Interviewer: The target is phosphinothricin acetyltransferase: MPLTIRSAGEADAAACAAVYRPYVLDTAITFESDPPSDAEMARRIAAAVRSHAWLVAEDDGEIIGYAYAGPFAARPAYRWSCEVSVYLAVGRRRTGAGRALYRSLLPRLIDRGYRVAVAKTTLPNEASMGLHAALGFQLVGVHRNIGWKNGDWHDVAITQLDLVTDSEPPVEPC

The starting binder is a nanobody, numbered sequentially along its chain: DVQLQESGGGLVQAGGSLRLSCAASGSLLDMVTVGWWRQAPGKEREFVARIFFGTHIKLADSVKGRFTISIDSAENTLALQMNRLKPEDTAVYYCFAYFGRDYWGQGTQVTVSS

The two are predicted to dock like this:
Amino acid sequence: MPLTIRSAGEADAAACAAVYRPYVLDTAITFESDPPSDAEMARRIAAAVRSHAWLVAEDDGEIIGYAYAGPFAARPAYRWSCEVSVYLAVGRRRTGAGRALYRSLLPRLIDRGYRVAVAKTTLPNEASMGLHAALGFQLVGVHRNIGWKNGDWHDVAITQLDLVTDSEPPVEPC
Amino acid sequence: DVQLQESGGGLVQAGGSLRLSCAASGSLLDMVTVGWWRQAPGKEREFVARIFFGTHIKLADSVKGRFTISIDSAENTLALQMNRLKPEDTAVYYCFAYFGRDYWGQGTQVTVSS
Repeated sequence: MPLTIRSAGEADAAACAAVYRPYVLDTAITFESDPPSDAEMARRIAAAVRSHAWLVAEDDGEIIGYAYAGPFAARPAYRWSCEVSVYLAVGRRRTGAGRALYRSLLPRLIDRGYRVAVAKTTLPNEASMGLHAALGFQLVGVHRNIGWKNGDWHDVAITQLDLVTDSEPPVEPC
Repeated sequence: DVQLQESGGGLVQAGGSLRLSCAASGSLLDMVTVGWWRQAPGKEREFVARIFFGTHIKLADSVKGRFTISIDSAENTLALQMNRLKPEDTAVYYCFAYFGRDYWGQGTQVTVSS
């Protein structure tokens, strides 16, 4: 059965929270320490859908991963730059779902007027770095010892993809 | 390193059609962007059409409804079908691909006579 990629709604919050929870509790892949509630996840989904995008990957009706975008940074000059993230269910990695999610997410950001996608990856993470490289993200740099979690300091790699190849002035994202 | 080779240019009367083709040494479906740009004498190179991630198409306003862009995945070629050509479509047409860096073809001349 092929993967289905679709926009998330608030009804997907419990499934997205379930995908995310092991990363929060058992890894430094995310720097959050407390898993969000279903209600908080629903609020995050709604906010991302309103301004950027939040997509889920379904395999035979089961959500096996999600990807979303949000603001890169608060100051107004960053308005056209997005931060993007992807999470796959632990038993469902290496199925091509991460690539499929990003290949659907990134064109939606273009359509809304965004011009840059940035991803942050806690190192080591060969799978995530390989996924971003395969999609054309280029390494910007590595923040060394930037976060403390689970009794260790962690490095974070920053990768970037230019979504637009023209030099025209940007218009307000919609 | 991706190499791009255009073909199909030539002279055509206004209202006519041409089909441009671009052969690529690397997988076009795996590029971030593939497309066509053009440059008329005395003008800057301008966007014509592109496909983002093999599926998401954008056309310049000046060619919408007249031009179609497509990838033939079996032949690994990028095509530009140009219909209802106008004299202002006269230009050198360049095949373009992007993956980490820009790749450009050598260009093919399209001349539309009135």

How does it sit?

Designer: All structures and outcomes here are computed, not measured. In CDR1, Leu29 hydrogen-bonds to the target's Arg103, Asp30 pairs with its Arg99, and Val32 rests on its Leu161. CDR2's Phe52, Phe53 and His56 cover the target helix spanning Arg103 to Asp111. CDR3's Phe96 meets the target's Thr165, and Phe99 lies across its Ala134, Leu135 and Gly136.

Interviewer: What happens with arginine in place of Tyr98, which grazes the target's Leu161 and Asp162?

Designer: Predicted affinity is lower, and no reliable pose emerges. A flexible, charged chain may suit this spot less than a ring.

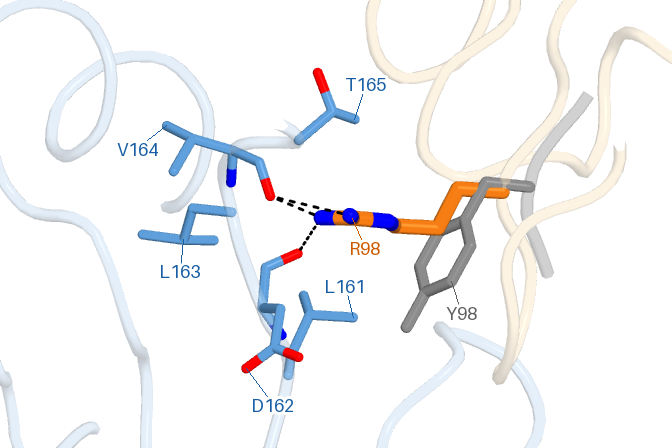
Arginine (orange) in place of Tyr98 (gray), with target residues Leu161 to Thr165 in blue. These views use one predicted model apiece and draw its polar contacts as dashes; some don't hold up in repeat predictions, and the text doesn't count them.

Interviewer: And valine in place of Phe53, which packs against the target's Arg103, Leu106 and Leu135?

Designer: Predicted binding is far weaker, with the placement uncertain. Valine is probably too short to span that largely greasy patch.

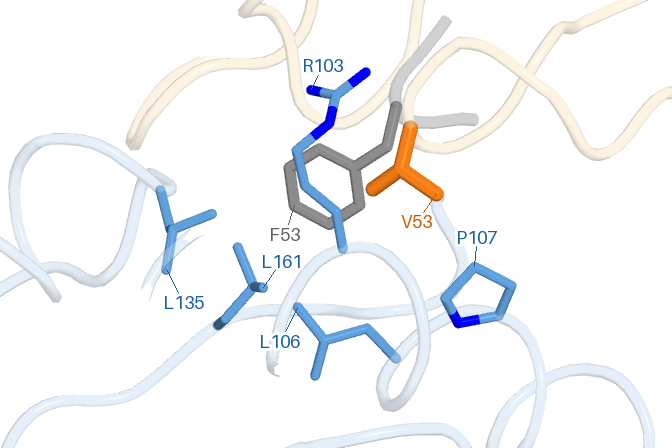
Valine in place of Phe53, beside target Arg103, Leu106 and Leu135.

Interviewer: Suppose that edit comes with valine in place of Phe99, the ring over the target's Ala134 to Gly136.

Designer: The pair is predicted to be strongly deleterious, again without a dependable pose. Val53 alone does similar damage, so Val99 cannot be judged.

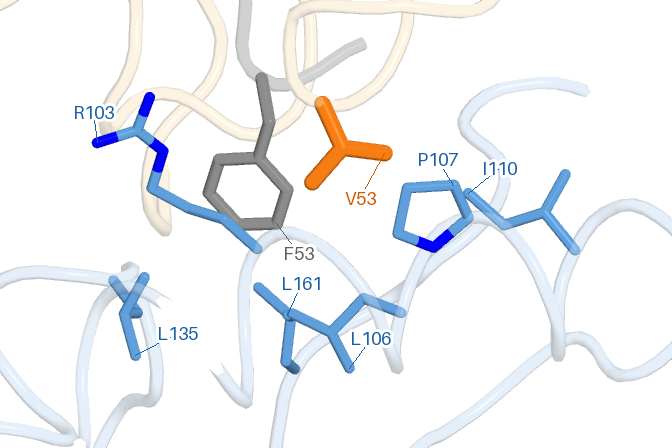
Valine in place of Phe53, near target Arg103, Leu106, Ile110 and Leu135.

Interviewer: What about asparagine in place of Gly100, which just brushes the target's Gln138?

Designer: Predicted affinity is lower. Asn100 gains a backbone hydrogen bond to Gln138, but Phe52 leaves the target's Leu106 and Pro107, and Phe53 its Leu135. The lost packing likely outweighs the bond.

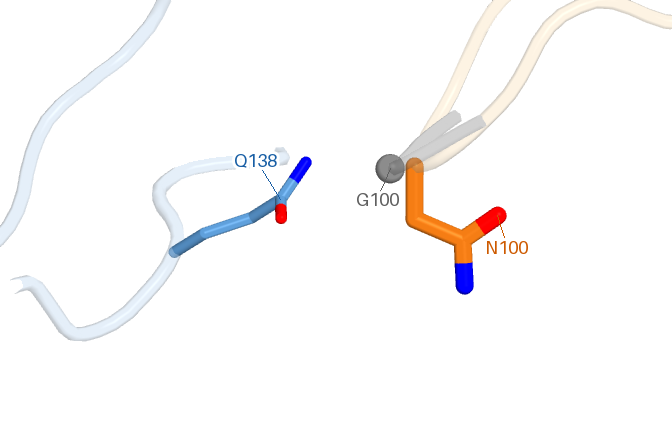
Asparagine in place of Gly100, beside target Gln138.

Interviewer: Take glutamine in place of that same Gly100, plus tyrosine in place of Phe53 on the helix.

Designer: Predicted binding is stronger, making this the current lead. Tyr53 keeps the ring's contacts and hydrogen-bonds to the target's Leu135 backbone. Gln100 packs against the target's Gly136 and Gln138 and bonds to its Phe137 backbone. Phe52 also reaches the target's Leu163, and Tyr98 engages its Asp162. Satisfying exposed backbone groups plausibly helps, though neither edit can take sole credit.

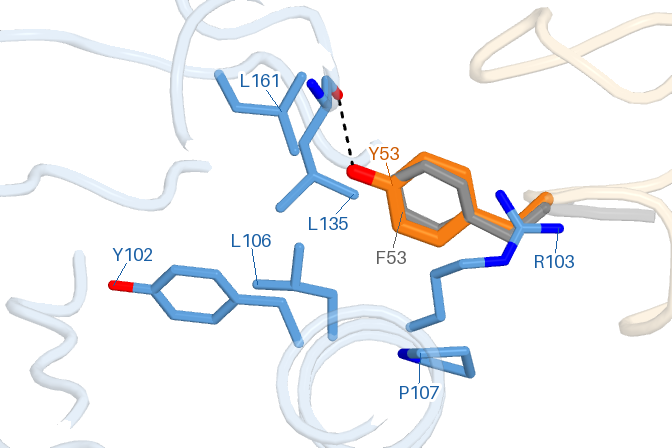
Tyrosine in place of Phe53, among target Arg103, Leu106 and Leu135.

Interviewer: Consider isoleucine in place of Val32, which touches the target's Leu161, and glycine in place of His56, which rests on its Pro107 and hydrogen-bonds to its Asp111.

Designer: Predicted affinity is much lower, and no pose is trustworthy. Glycine removes a bonding side chain and isoleucine might crowd Leu161; either could be responsible.

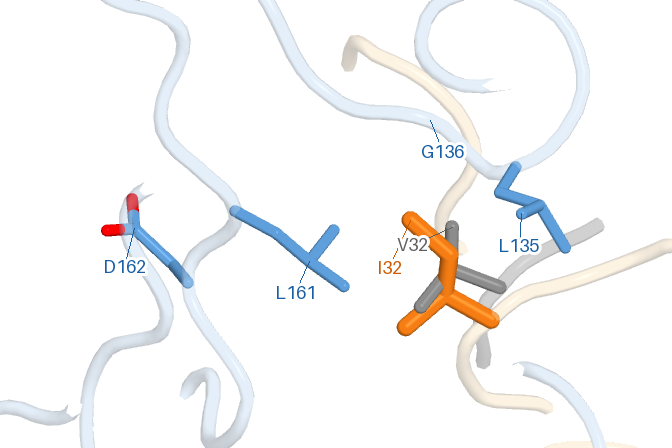
Isoleucine in place of Val32, near target Leu135 and Leu161.

Interviewer: How does histidine fare in place of Phe96, which leans on the target's Thr165?

Designer: It is predicted to be neutral, so the current lead stays. His96 only skims Thr165, and Tyr98 loses its bond to the target's Asp162 backbone, suggesting neither contact is decisive.

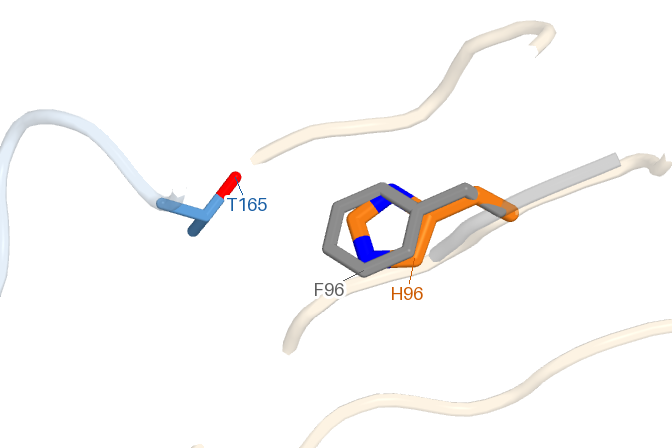
Histidine in place of Phe96, beside target Thr165.

Interviewer: What of lysine in place of His56, by the target's Pro107 and Asp111, with asparagine in place of Tyr98, on its Asp162 and Thr165?

Designer: Together they are predicted to be highly deleterious. Lys56 forms a salt bridge with Asp111 but leaves Pro107, while Asn98 holds no lasting contact. The charge pair apparently cannot offset losing both rings.

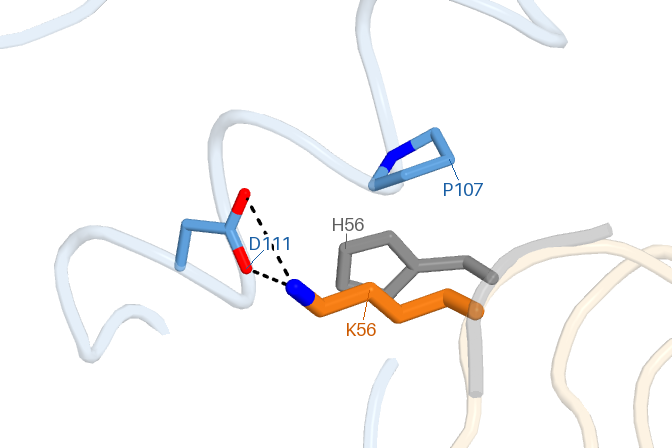
Lysine in place of His56, near target Pro107 and Asp111.

Interviewer: And phenylalanine in place of Tyr98, which bonds to the target's Asp162 backbone, with tyrosine in place of Phe99, on its Ala134 and Gly136?

Designer: Predicted binding is far weaker, with no convincing pose. One ring loses a hydroxyl and the other gains one it may have no room for, but the effects cannot be separated.

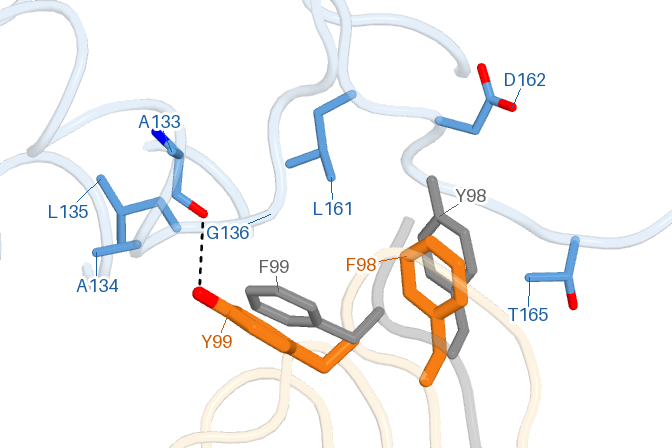
Phenylalanine in place of Tyr98 and tyrosine in place of Phe99, near target Ala134, Gly136 and Asp162.

Interviewer: What comes of aspartate in place of Gly54, at the fringe of the target's Arg103?

Designer: Predicted affinity is about unchanged, and the edit is not kept. Asp54 makes a salt bridge with Arg103, perhaps repaying only the cost of shedding water.

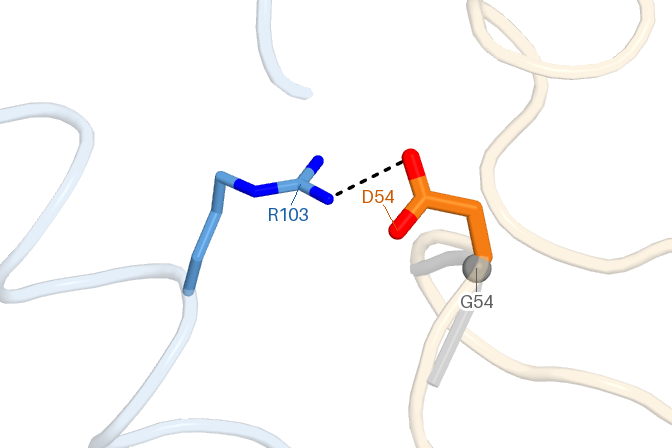
Aspartate in place of Gly54, beside target Arg103.

Interviewer: How about isoleucine in place of the binder's Asp102, which has no stable target contact?

Designer: Predicted affinity is higher, and this becomes the current lead. Ile102 makes no stable contact either, but Tyr98 gains the target's Leu161 while Phe96 leaves its Thr165. The effect may be indirect, through CDR3's shape or charge.

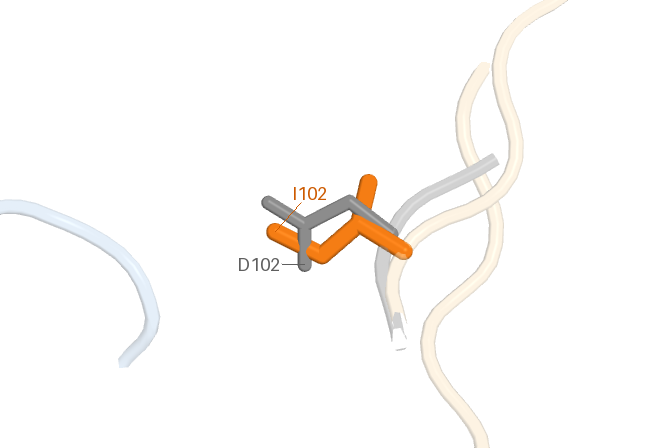
Isoleucine in place of Asp102, with no target residue close enough to draw.

Interviewer: Tyr98 now packs against the target's Leu161, Asp162 and Thr165. What does arginine in place of Tyr98 do here?

Designer: It is predicted to be deleterious. Arg98 keeps the Asp162 and Thr165 contacts, including the backbone bond, but loses Leu161. The ring probably offers that leucine a better surface.

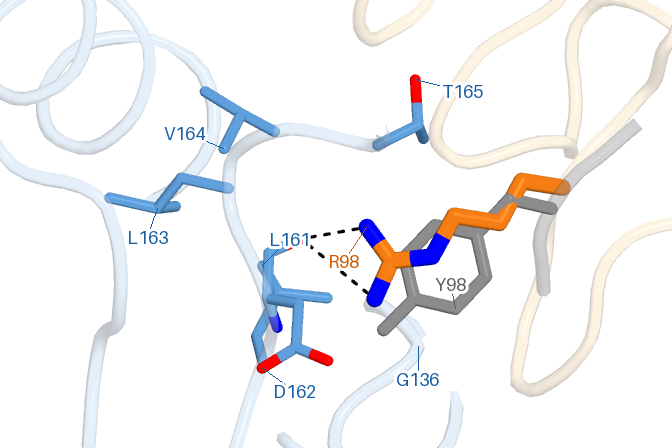
Arginine in place of Tyr98, along target Leu161 to Thr165.

Interviewer: And leucine in place of Tyr53, which lies on the target's Arg103 and Leu106 and bonds to its Leu135 backbone?

Designer: Predicted binding is weaker. Leu53 holds Arg103 and Leu106 and adds the target's Pro107, but misses Leu135, presumably lacking both reach and a hydroxyl.

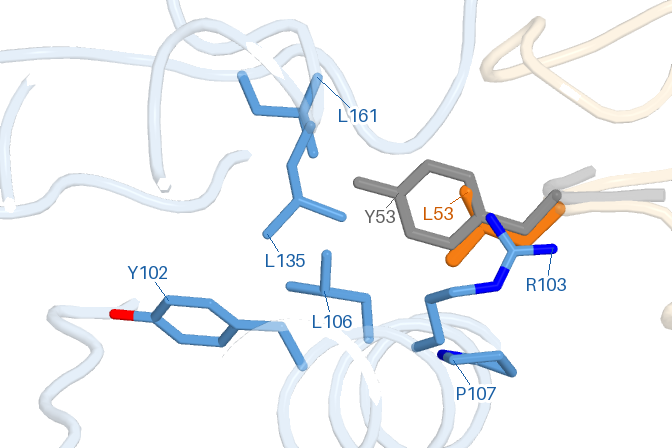
Leucine in place of Tyr53, near target Arg103, Leu106, Pro107 and Leu135.

Interviewer: What about leucine in place of Phe99, over the target's Ala134 and Gly136?

Designer: Predicted affinity is far lower. Leu99 scarcely reaches Gly136, Gln100 loses the target's Gly136 and Phe137, and Tyr98 loses its Leu161. A flat ring on these small residues seems to seat the whole loop.

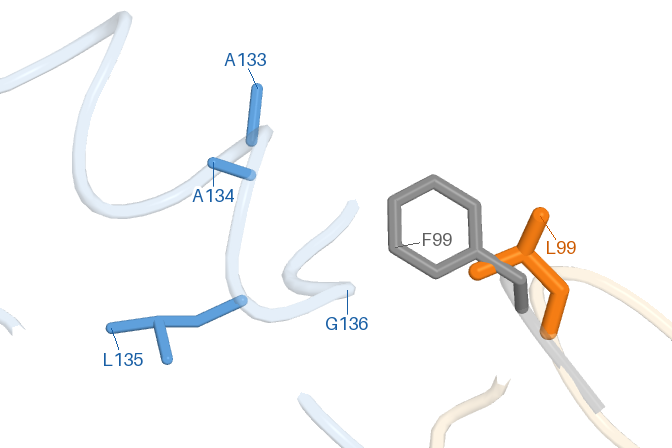
Leucine in place of Phe99, beside target Ala133 to Gly136.

Interviewer: Suppose phenylalanine goes in place of Tyr53 and valine in place of Gln100, residues that bond to the target's backbone at Leu135 and Phe137 respectively.

Designer: That combination is predicted to be deleterious. Phe53 packs against Leu135, and Val100 packs against the target's Gln138 with a backbone hydrogen bond, but both earlier bonds vanish. Their loss may explain it, though the shares are unknown.

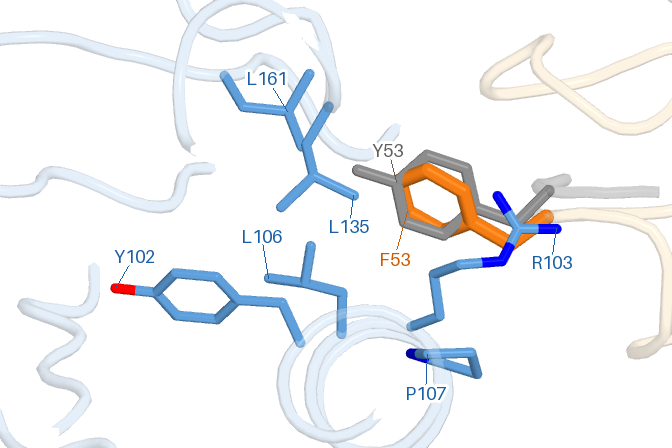
Phenylalanine in place of Tyr53, among target Arg103, Leu106 and Leu135.

Interviewer: And isoleucine in place of Tyr53, with its hold on the target's Arg103, Leu106 and Leu135?

Designer: Predicted binding is much weaker. Ile53 touches Arg103 and the target's Pro107 but neither leucine. As with valine, branching near the backbone probably fits poorly.

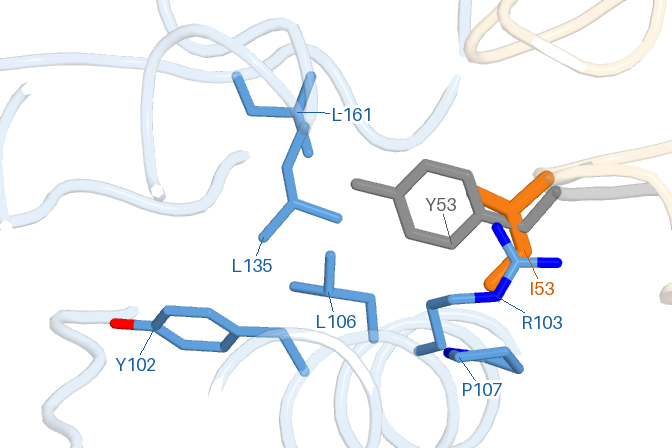
Isoleucine in place of Tyr53, near target Arg103, Leu106, Pro107 and Leu135.

Interviewer: What about leucine in place of Met31, a CDR1 residue without steady target contact?

Designer: It is predicted to be beneficial and joins the current lead. Leu31 has no steady contact either, so the contacts do not explain the gain.

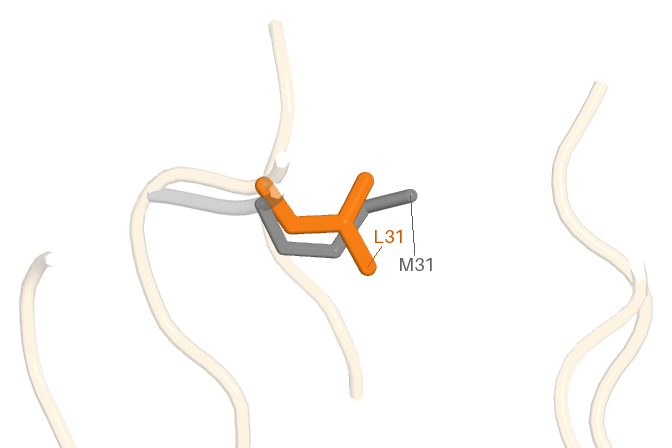
Leucine in place of Met31, with no target residue close enough to draw.

Interviewer: Which design is best overall?

Designer: This one, carrying Leu31, Tyr53, Gln100 and Ile102, with a confidently modelled interface and predicted affinity far higher than at the start: DVQLQESGGGLVQAGGSLRLSCAASGSLLDLVTVGWWRQAPGKEREFVARIFYGTHIKLADSVKGRFTISIDSAENTLALQMNRLKPEDTAVYYCFAYFQRIYWGQGTQVTVSS

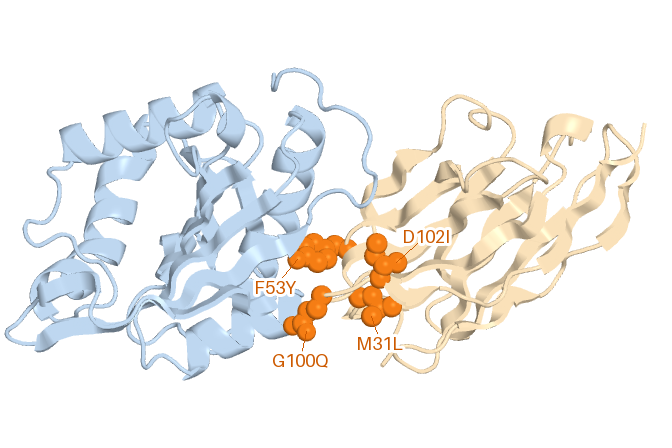
The final complex, target pale blue and binder pale orange, with the changed side chains as orange spheres.

Interviewer: What does this target want from a binder?

Designer: The predictions favor rings on its hydrophobic patches and hydrogen bonds to its backbone. In CDR2, that means Phe52 on the target's Leu106, Pro107, Ile110 and Leu163, and Tyr53 reaching its Leu135. In CDR3, it means Tyr98 along the target's Leu161, Asp162 and Thr165, Phe99 over its Ala134 and Gly136, and Gln100 bonding to its Phe137. The binder's Val32 and His56 look worth keeping, though they change only in paired edits. Off the interface, Leu31 and Ile102 are favored, while position 96 tolerates histidine.

The predictions disfavor aliphatic side chains at binder positions 53 and 99, arginine at 98 and asparagine at 100. New salt bridges bring no predicted gain in these trials, so avoid trading ring packing for one.